Phe16 is the residue to notice first on this target, a bacterial DUF4160 domain-containing protein. It sits on an exposed loop, and in the starting model four residues of the binder, a nanobody, rest against it: Ile33, Leu52, Glu57 and Gln105. Around it lie charged neighbors, including Arg18, Glu19, Glu33 and Lys35, so the site mixes grease with charge. The nanobody reaches it with all three of its variable loops (CDRs). All structures and outcomes here are computed by a prediction model; no experiment has confirmed any of them. Residues are numbered sequentially along each chain.

Target sequence: MSPTIFRERGYRFFFFSREESRSHVHVYCGSGEAKFWLEPEIELAKNYHLSRTQLKEIEGIIEAHYHELKSAWQRHFGS

Starting nanobody, the first working design: QVKLEESGGGSVQTGGSLRLTCAASGRTSSLFIMGWFRQAPGKEREFVSGILVRFGETGYADSVKGRFTISRDNAKNTVDLQMNSLKPEDTAIYYCAAALRPGSQTSYKDYDYWGQGTQVTVSS

The two are predicted to dock like this:
């Protein structure tokens, strides 16, 4: 199981578990963490210590990698 | 800098239950994940369950899913593993583990801190 899908601009993007069927991605950096839903659209689910500016930057990265993330979710969890 | 101490191990018959507790002390505010591994004689440590410290999301090995439940008490800095419907194949030394950063959830090599282990024995 790969712990990291990719890294960009100091953020680490990864999947954790399939206990929730709604696809999502976790984000980690030195100052904090976040969780974003991927379906039905990109939406912030949880935030720990990331600023509004960081969250907008992360959202843009997720948008740019959206198809990669959706494909990786299905490959990782099979749904 | 972080100390992990397990308790709750013991012997039970097949179908029984046990609850393991891991108490974390020291610089626990930077922990990213806590979890449980187990090691049967002659085998490598294998992942059992993990919980994200900040978000509380849980993960389980397929072999224990539906039977084991991991939970965290933030006020006490403890992580519990409730083990139900125990089988002889669950017999092992159970280790509490913690990591500061994301890594492979199931790879013991990515965990920074370990307890000394507690024996769980399930008889037929």
């Amino acid at each position: 199981m790969s712990p990291t899908i990719f890294r960009e601009r100091g953020y680490r993007f990864f999947f954790f578990s399939r206990e929730e069927s709604r696809s999502h991605v976790h984000v980690y950096c030195g100052s904090g963490e976040a969780k974003f839903w991927l379906e039905p659209e990109i939406e912030l689910a949880k935030n720990y210590h990331l600023s509004r500016t960081q969250l907008k930057e992360i959202e843009g990265i997720i948008e740019a990698h959206y198809h990669e993330l959706k494909s990786a979710w299905q490959r990782h969890f099979g749904s | 800098q972080v100390k992990l101490e397990e308790s709750g191990g013991g012997s039970v018959q097949t179908g029984g239950s046990l609850r393991l507790t891991c108490a974390a002390s020291g610089r626990t505010s930077s922990l990213f994940i806590m979890g449980w591994f187990r090691q049967a004689p002659g085998k490598e440590r294998e992942f059992v369950s993990g919980i994200l410290v900040r978000f509380g999301e849980t993960g389980y090995a397929d072999s224990v899913k539906g039977r084991f439940t991991i939970s965290r008490d933030n006020a006490k800095n403890t992580v519990d593993l409730q083990m139900n419907s125990l089988k002889p194949e669950d017999t092992a030394i159970y280790y509490c583990a913690a990591a500061l950063r994301p890594g492979s959830q199931t790879s013991y090599k990515d965990y920074d801190y370990w307890g000394q282990g507690t024996q769980v024995t399930v008889s037929s």

What happens with Gly59→Ile + Arg101→Ser + Pro102→Ser? Gly59, in CDR2, lightly touches the target's Phe16 and Ser17. In CDR3, Arg101 grazes Tyr28, while Pro102 rests against Arg12, Phe14 and Tyr28 and makes a backbone hydrogen bond to Arg12.

Result: the predicted effect is strongly negative, and the working design stays as it is. The model no longer places the binder with confidence, so there are no new contacts to read. Losing proline's nonpolar surface beside two aromatic residues may contribute, but the three swaps are not separated.

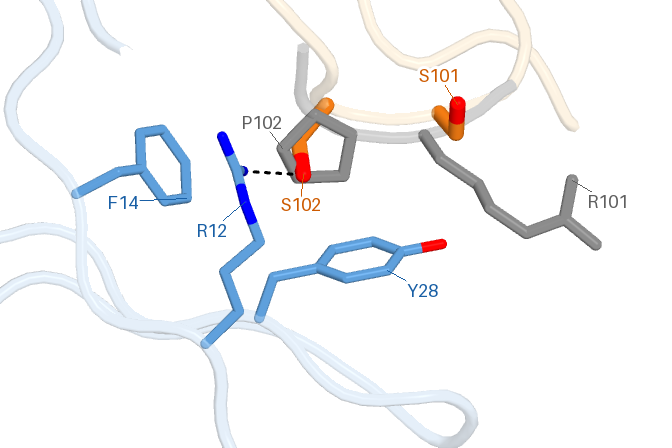
Pro102→Ser and Arg101→Ser near the target's Arg12, Phe14 and Tyr28, with old side chains gray, new ones orange and target residues blue. Each close-up shows one of several predicted models, with close polar atoms joined by dashes; the description keeps to bonds found in a majority of the models.

Can CDR1 and CDR3 change together, through Phe32→Leu + Ser104→Asp + Thr106→Tyr? Phe32 in CDR1 lies against the target's Phe14, Tyr28 and Glu33. Ser104 only brushes Met1, and Thr106 has no steady contact.

Result: the modelled interaction gets stronger, and this variant becomes the working design. Leu32 keeps Tyr28 and Glu33 but gives up Phe14, Asp104 lightly touches Met1 and Ser2, and Tyr106 reaches Met1. The unchanged Leu52 also gains His26. Nothing here shows which swap matters.

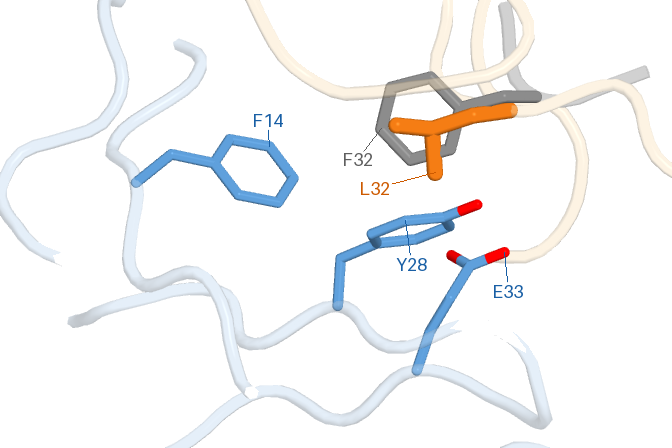
Phe32→Leu near the target's Phe14, Tyr28 and Glu33.

Does CDR2 need its arginine, or will Arg54→His do? Arg54 touches the target's Glu33 and Tyr48, with a salt bridge to the first and a hydrogen bond to the second.

Result: the predicted effect is essentially nil, so the working design is unchanged. His54 still touches both residues but makes neither polar bond, and Leu32 loses its contact with Glu33. The smaller ring apparently fits well enough to make up for those losses.

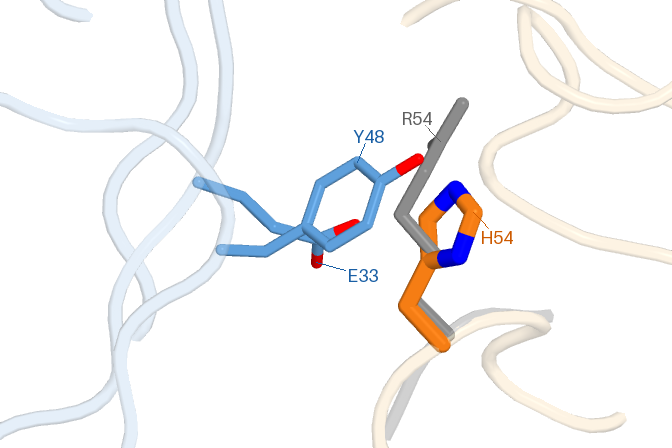
Arg54→His near the target's Glu33 and Tyr48.

How much does the new tyrosine in CDR3 contribute? Tyr106→Thr tests it alone, taking away an aromatic side chain that rests on the target's Met1.

Result: there is no real predicted change, and the working design keeps Tyr106. Thr106 only grazes Met1. The contact with this terminal residue seems to be worth little, so Tyr106 is unlikely to explain much of the earlier gain.

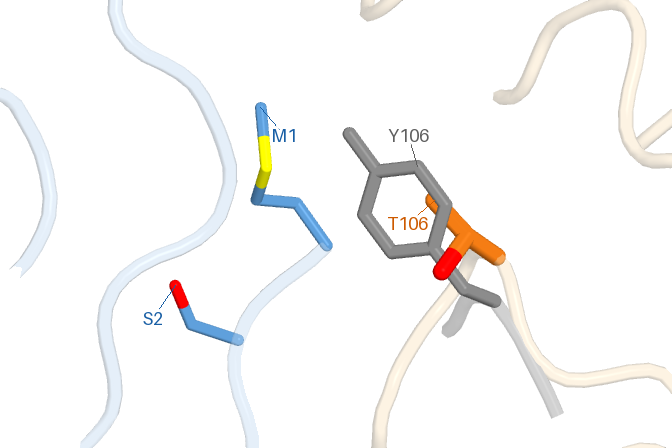
Tyr106→Thr near the target's Met1 and Ser2.

Is a shorter acid better in CDR2? Glu57→Asp keeps the negative charge but trims the side chain. Glu57 has a hydrogen bond to the target's His26 and a salt bridge with Lys35, and touches both residues.

Result: the predicted effect is positive, and Asp57 enters the working design. It keeps the hydrogen bond and the salt bridge, although it also sits near the like-charged Glu20. The contacts barely change, so they don't explain the gain; a tighter fit for the shorter acid is one possibility.

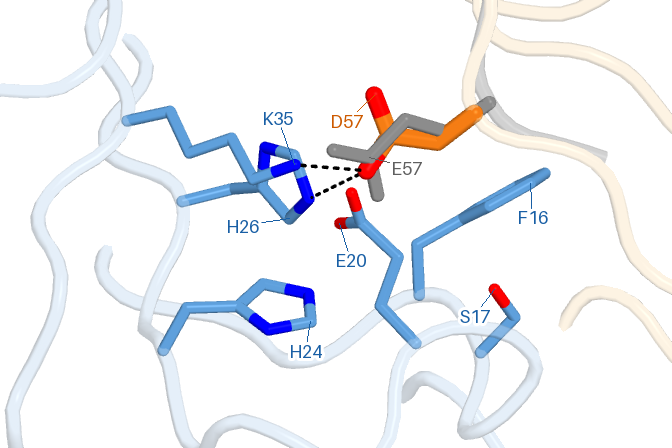
Glu57→Asp near the target's Phe16, Ser17, Glu20, His24, His26 and Lys35.

Could a charge help at the edge of CDR3? Ser107→Asp changes a residue with no steady contact with the target.

Result: the modelled interaction is about as strong as before, and the working design stays put. Asp107 finds no steady partner either, though nearby Gln105 picks up a contact with Met1. A charge with nothing to pair with has little to offer.

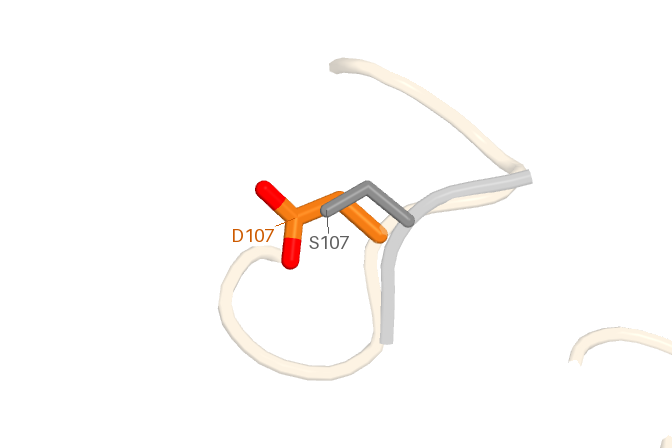
Ser107→Asp, with no target residue close enough to be drawn.

What do three larger changes do together: Phe55→Asp + Gly59→Arg + Pro102→Tyr? Phe55, in CDR2, nestles among the target's Glu33, Ala34, Lys35, Lys46, Asn47 and Tyr48, and its backbone hydrogen-bonds to Lys46. Gly59 brushes Phe16, Ser17 and Glu19, and Pro102 sits against Arg12, Phe14 and Tyr28.

Result: the predicted loss is large, and the variant is dropped. The binder's placement becomes uncertain, so the new side chains cannot be assigned contacts. Replacing a broad aromatic contact with a small charged group is a plausible cause, but the other two swaps may share the blame.

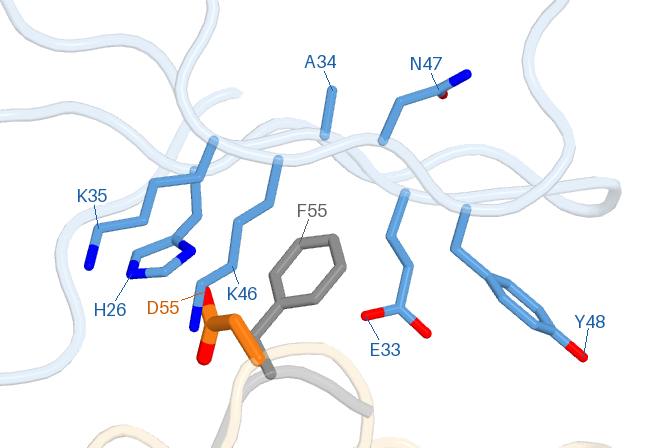
Phe55→Asp, laid onto the earlier design's pose, near the target's His26, Glu33, Ala34, Lys35, Lys46, Asn47 and Tyr48.

Can CDR2 trade polar groups for bulk, with Ile51→Ser + Asp57→Ala + Thr58→Trp? Ile51 grazes the target's Phe16. Asp57 bonds to His26 and Lys35, and Thr58 makes a backbone hydrogen bond to Ser17.

Result: the modelled interaction gets much weaker, and the working design holds. Ser51 still grazes Phe16, and Trp58 keeps the backbone bond while adding contact with Glu19. Ala57, however, touches only Phe16. Losing the negative charge opposite Lys35 probably hurts, though the swaps come as a set.

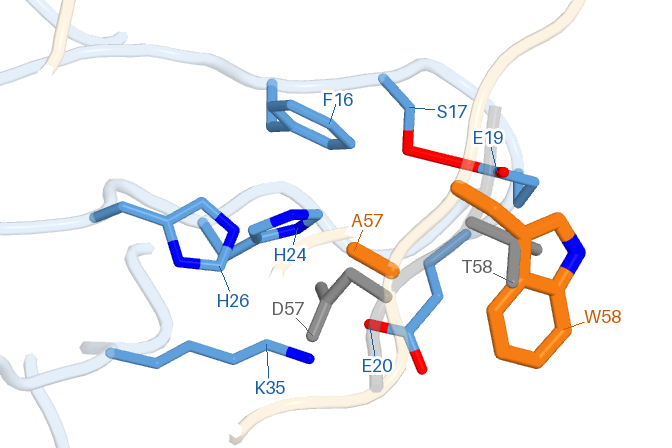
Asp57→Ala and Thr58→Trp near the target's Phe16, Ser17, Glu19, Glu20, His24, His26 and Lys35.

What about Gly50→Leu + Leu52→Ile + Arg54→Asp? All three are in CDR2. Gly50 grazes the target's Phe16, Leu52 rests against Phe16 and His26, and Arg54 touches Glu33 and Tyr48.

Result: the predicted effect is strongly negative, so nothing carries forward. The model has no reliable placement for this variant. Asp54 would bring a negative charge toward Glu33, which likely repels it, but added bulk at position 50 could matter just as much.

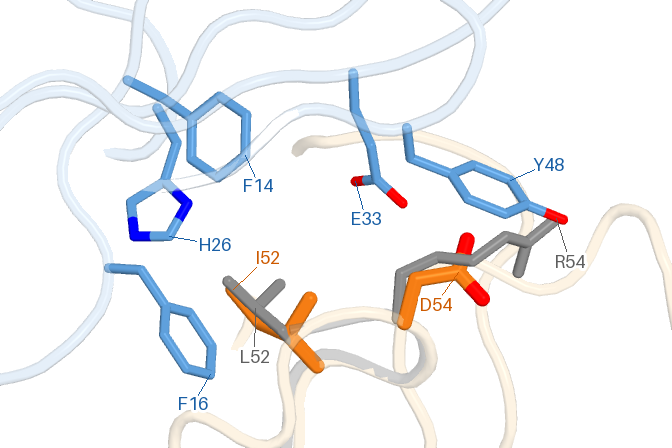
Leu52→Ile and Arg54→Asp near the target's Phe14, Phe16, His26, Glu33 and Tyr48.

Would a large aromatic suit position 54? Arg54→Trp replaces the arginine beside the target's Glu33 and Tyr48.

Result: the modelled interaction gets weaker, and Arg54 stays. Trp54 actually touches more of the target, adding Tyr28 and Gly32, while Leu32 loses Glu33. Since the smaller, uncharged His54 costs nothing, Trp's bulk is a likelier problem than the missing positive charge.

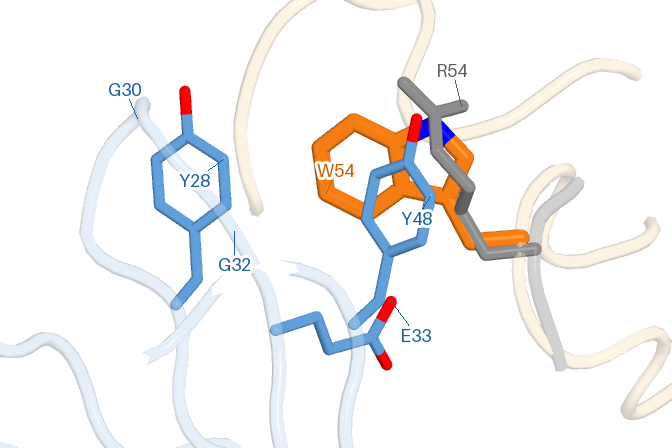
Arg54→Trp near the target's Tyr28, Gly30, Gly32, Glu33 and Tyr48.

Can polar and smaller side chains work together in Ile51→Thr + Asp57→Asn + Leu100→Gly? Ile51 grazes the target's Phe16, Asp57 bonds to His26 and Lys35, and Leu100 in CDR3 makes a backbone hydrogen bond to Tyr28.

Result: the predicted effect is negative, and the working design remains. Thr51 still grazes Phe16, and Gly100 keeps its backbone bond. Asn57 touches Phe16 but loses His26 and Lys35. Ile33 and Gln105 gain contacts with Met1, while Leu32 loses Glu33. The missing charge at 57 is a reasonable suspect, not a proven one.

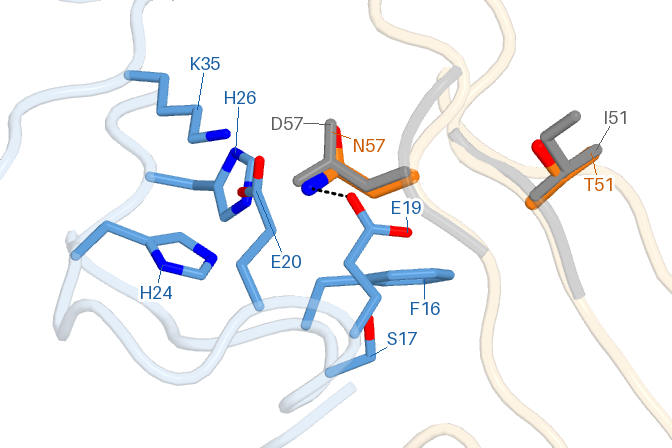
Asp57→Asn and Ile51→Thr near the target's Phe16, Ser17, Glu19, Glu20, His24, His26 and Lys35.

What if the charge at position 57 is reversed? Asp57→Lys, on its own, replaces the acid that pairs with the target's Lys35 and hydrogen-bonds to His26.

Result: the predicted loss is large, and Asp57 stays. The binder can no longer be placed with confidence. Here a single swap is responsible, and the likely reason is simple: two positive charges, Lys57 and Lys35, would face each other.

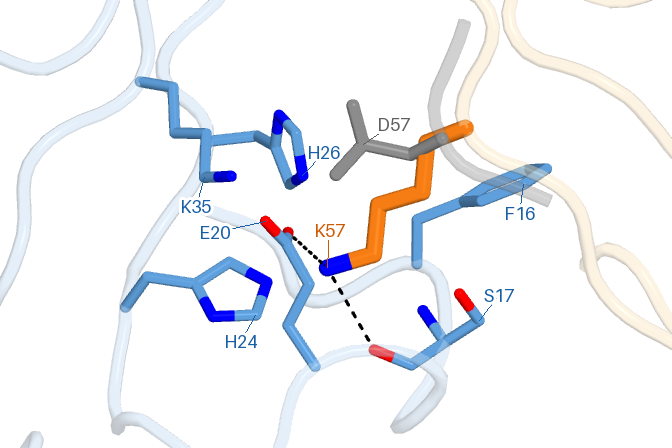
Asp57→Lys near the target's Phe16, Ser17, Glu20, His24, His26 and Lys35.

Can Gly59 do more with a side chain? Gly59→Asp puts an acid in CDR2 where glycine only brushes the target's Phe16, Ser17 and Glu19.

Result: the predicted effect is positive, and Asp59 joins the working design. It forms a salt bridge with Arg18, hydrogen-bonds to that residue's backbone and rests against Phe16. Pairing with Arg18's positive charge probably outweighs the nearby negative charge of Glu19.

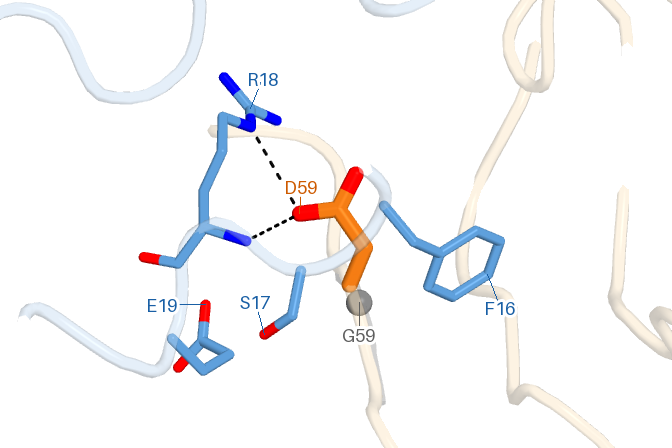
Gly59→Asp near the target's Phe16, Ser17, Arg18 and Glu19.

Does CDR1 prefer leucine or phenylalanine? Leu32→Phe restores the original residue by itself. Leu32 rests against the target's Tyr28 and Glu33.

Result: the modelled interaction gets weaker, so Leu32 stays. Phe32 regains Phe14, yet Arg54 loses its salt bridge with Glu33, Leu100 its backbone bond to Tyr28, and Pro102 its contact with Arg12. The larger ring may crowd its neighbors. This also makes Phe32→Leu a likely contributor to the earlier three-swap gain.

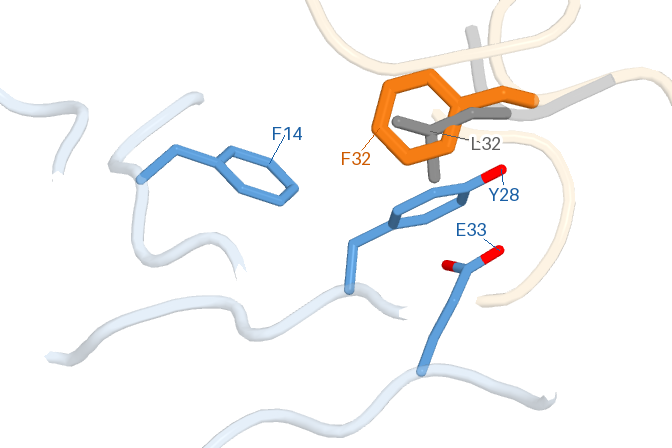
Leu32→Phe near the target's Phe14, Tyr28 and Glu33.

Does position 59 need a negative charge, or just a longer side chain? Asp59→Lys reverses the charge at the residue that pairs with the target's Arg18.

Result: the predicted effect is negative, and Asp59 is kept. Lys59 hydrogen-bonds to the backbone of Phe16 and touches Ser17, but the salt bridge is gone. Tyr60 loses Glu19, and Gln105 loses its bond to Phe16's backbone. A positive charge near Arg18 is a likely handicap.

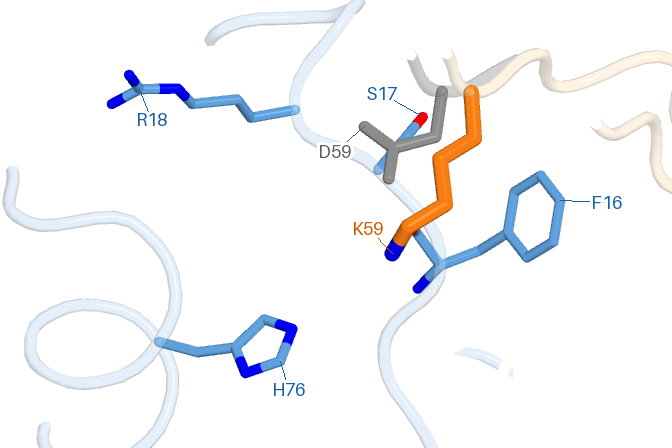
Asp59→Lys near the target's Phe16, Ser17, Arg18 and His76.

Does Asp104 earn its place in CDR3? Asp104→Ser restores the original residue, removing an acid that only lightly touches the target's Met1, Ser2 and Pro3.

Result: the predicted strength hardly moves, and the working design keeps Asp104. Ser104 hydrogen-bonds to the backbone of Met1, but this brings no visible benefit. Either side chain seems adequate at this edge.

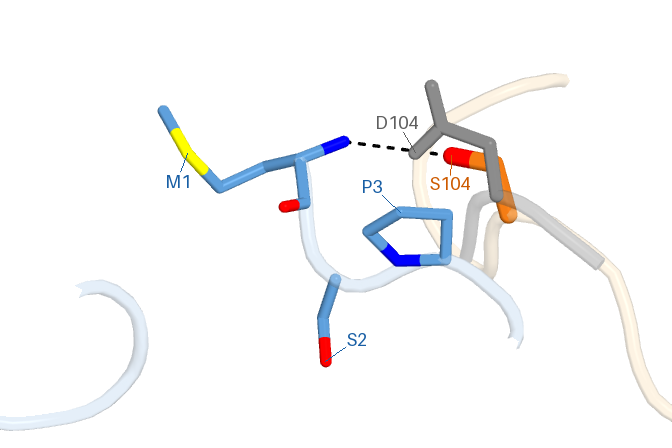
Asp104→Ser near the target's Met1, Ser2 and Pro3.

The best design overall therefore carries Phe32→Leu, Glu57→Asp, Gly59→Asp, Ser104→Asp and Thr106→Tyr. Its predicted interaction is far stronger than the starting design's.

Final nanobody: QVKLEESGGGSVQTGGSLRLTCAASGRTSSLLIMGWFRQAPGKEREFVSGILVRFGDTDYADSVKGRFTISRDNAKNTVDLQMNSLKPEDTAIYYCAAALRPGDQYSYKDYDYWGQGTQVTVSS

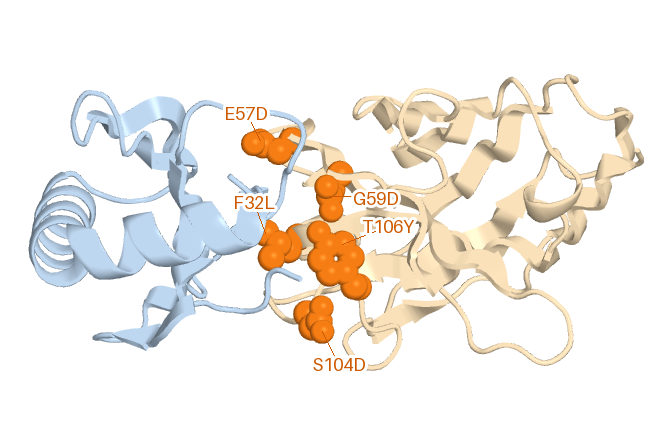
The whole final complex, with the target pale blue, the binder pale orange and the side chains that differ from the start shown as orange spheres.

What does this target want from a binder? The predictions most clearly favor acids in CDR2 that match its positive charges. At position 57, aspartate facing Lys35 and His26 does better than glutamate, and lysine is very costly. The neutral replacements also fare badly, but only alongside other swaps. At position 59, aspartate facing Arg18 does better than either glycine or lysine.

Position 32 favors a mid-sized nonpolar side chain: leucine does better than phenylalanine, even with fewer direct contacts. Position 54, beside Glu33 and Tyr48, accepts arginine or histidine but not bulky tryptophan; aspartate looks risky there, though it was tried only in a group.

Phe55 and Pro102 supply nonpolar surface in the final model, and it seems prudent to keep them, since every variant that changes either is predicted to be much weaker. Those variants all carry other swaps, so the evidence is suggestive only. Ile33 and Leu52 offer similar surface to Phe16, but Ile33 is never changed and Leu52 only in a group.

Positions 104, 106 and 107 lie at a forgiving edge, where single swaps make little difference. The broader lesson is that more contact is not always better: Trp54 and Phe32 both touch more of the target and are both predicted to bind less well. Matching charge and size counts for more here than covering extra surface.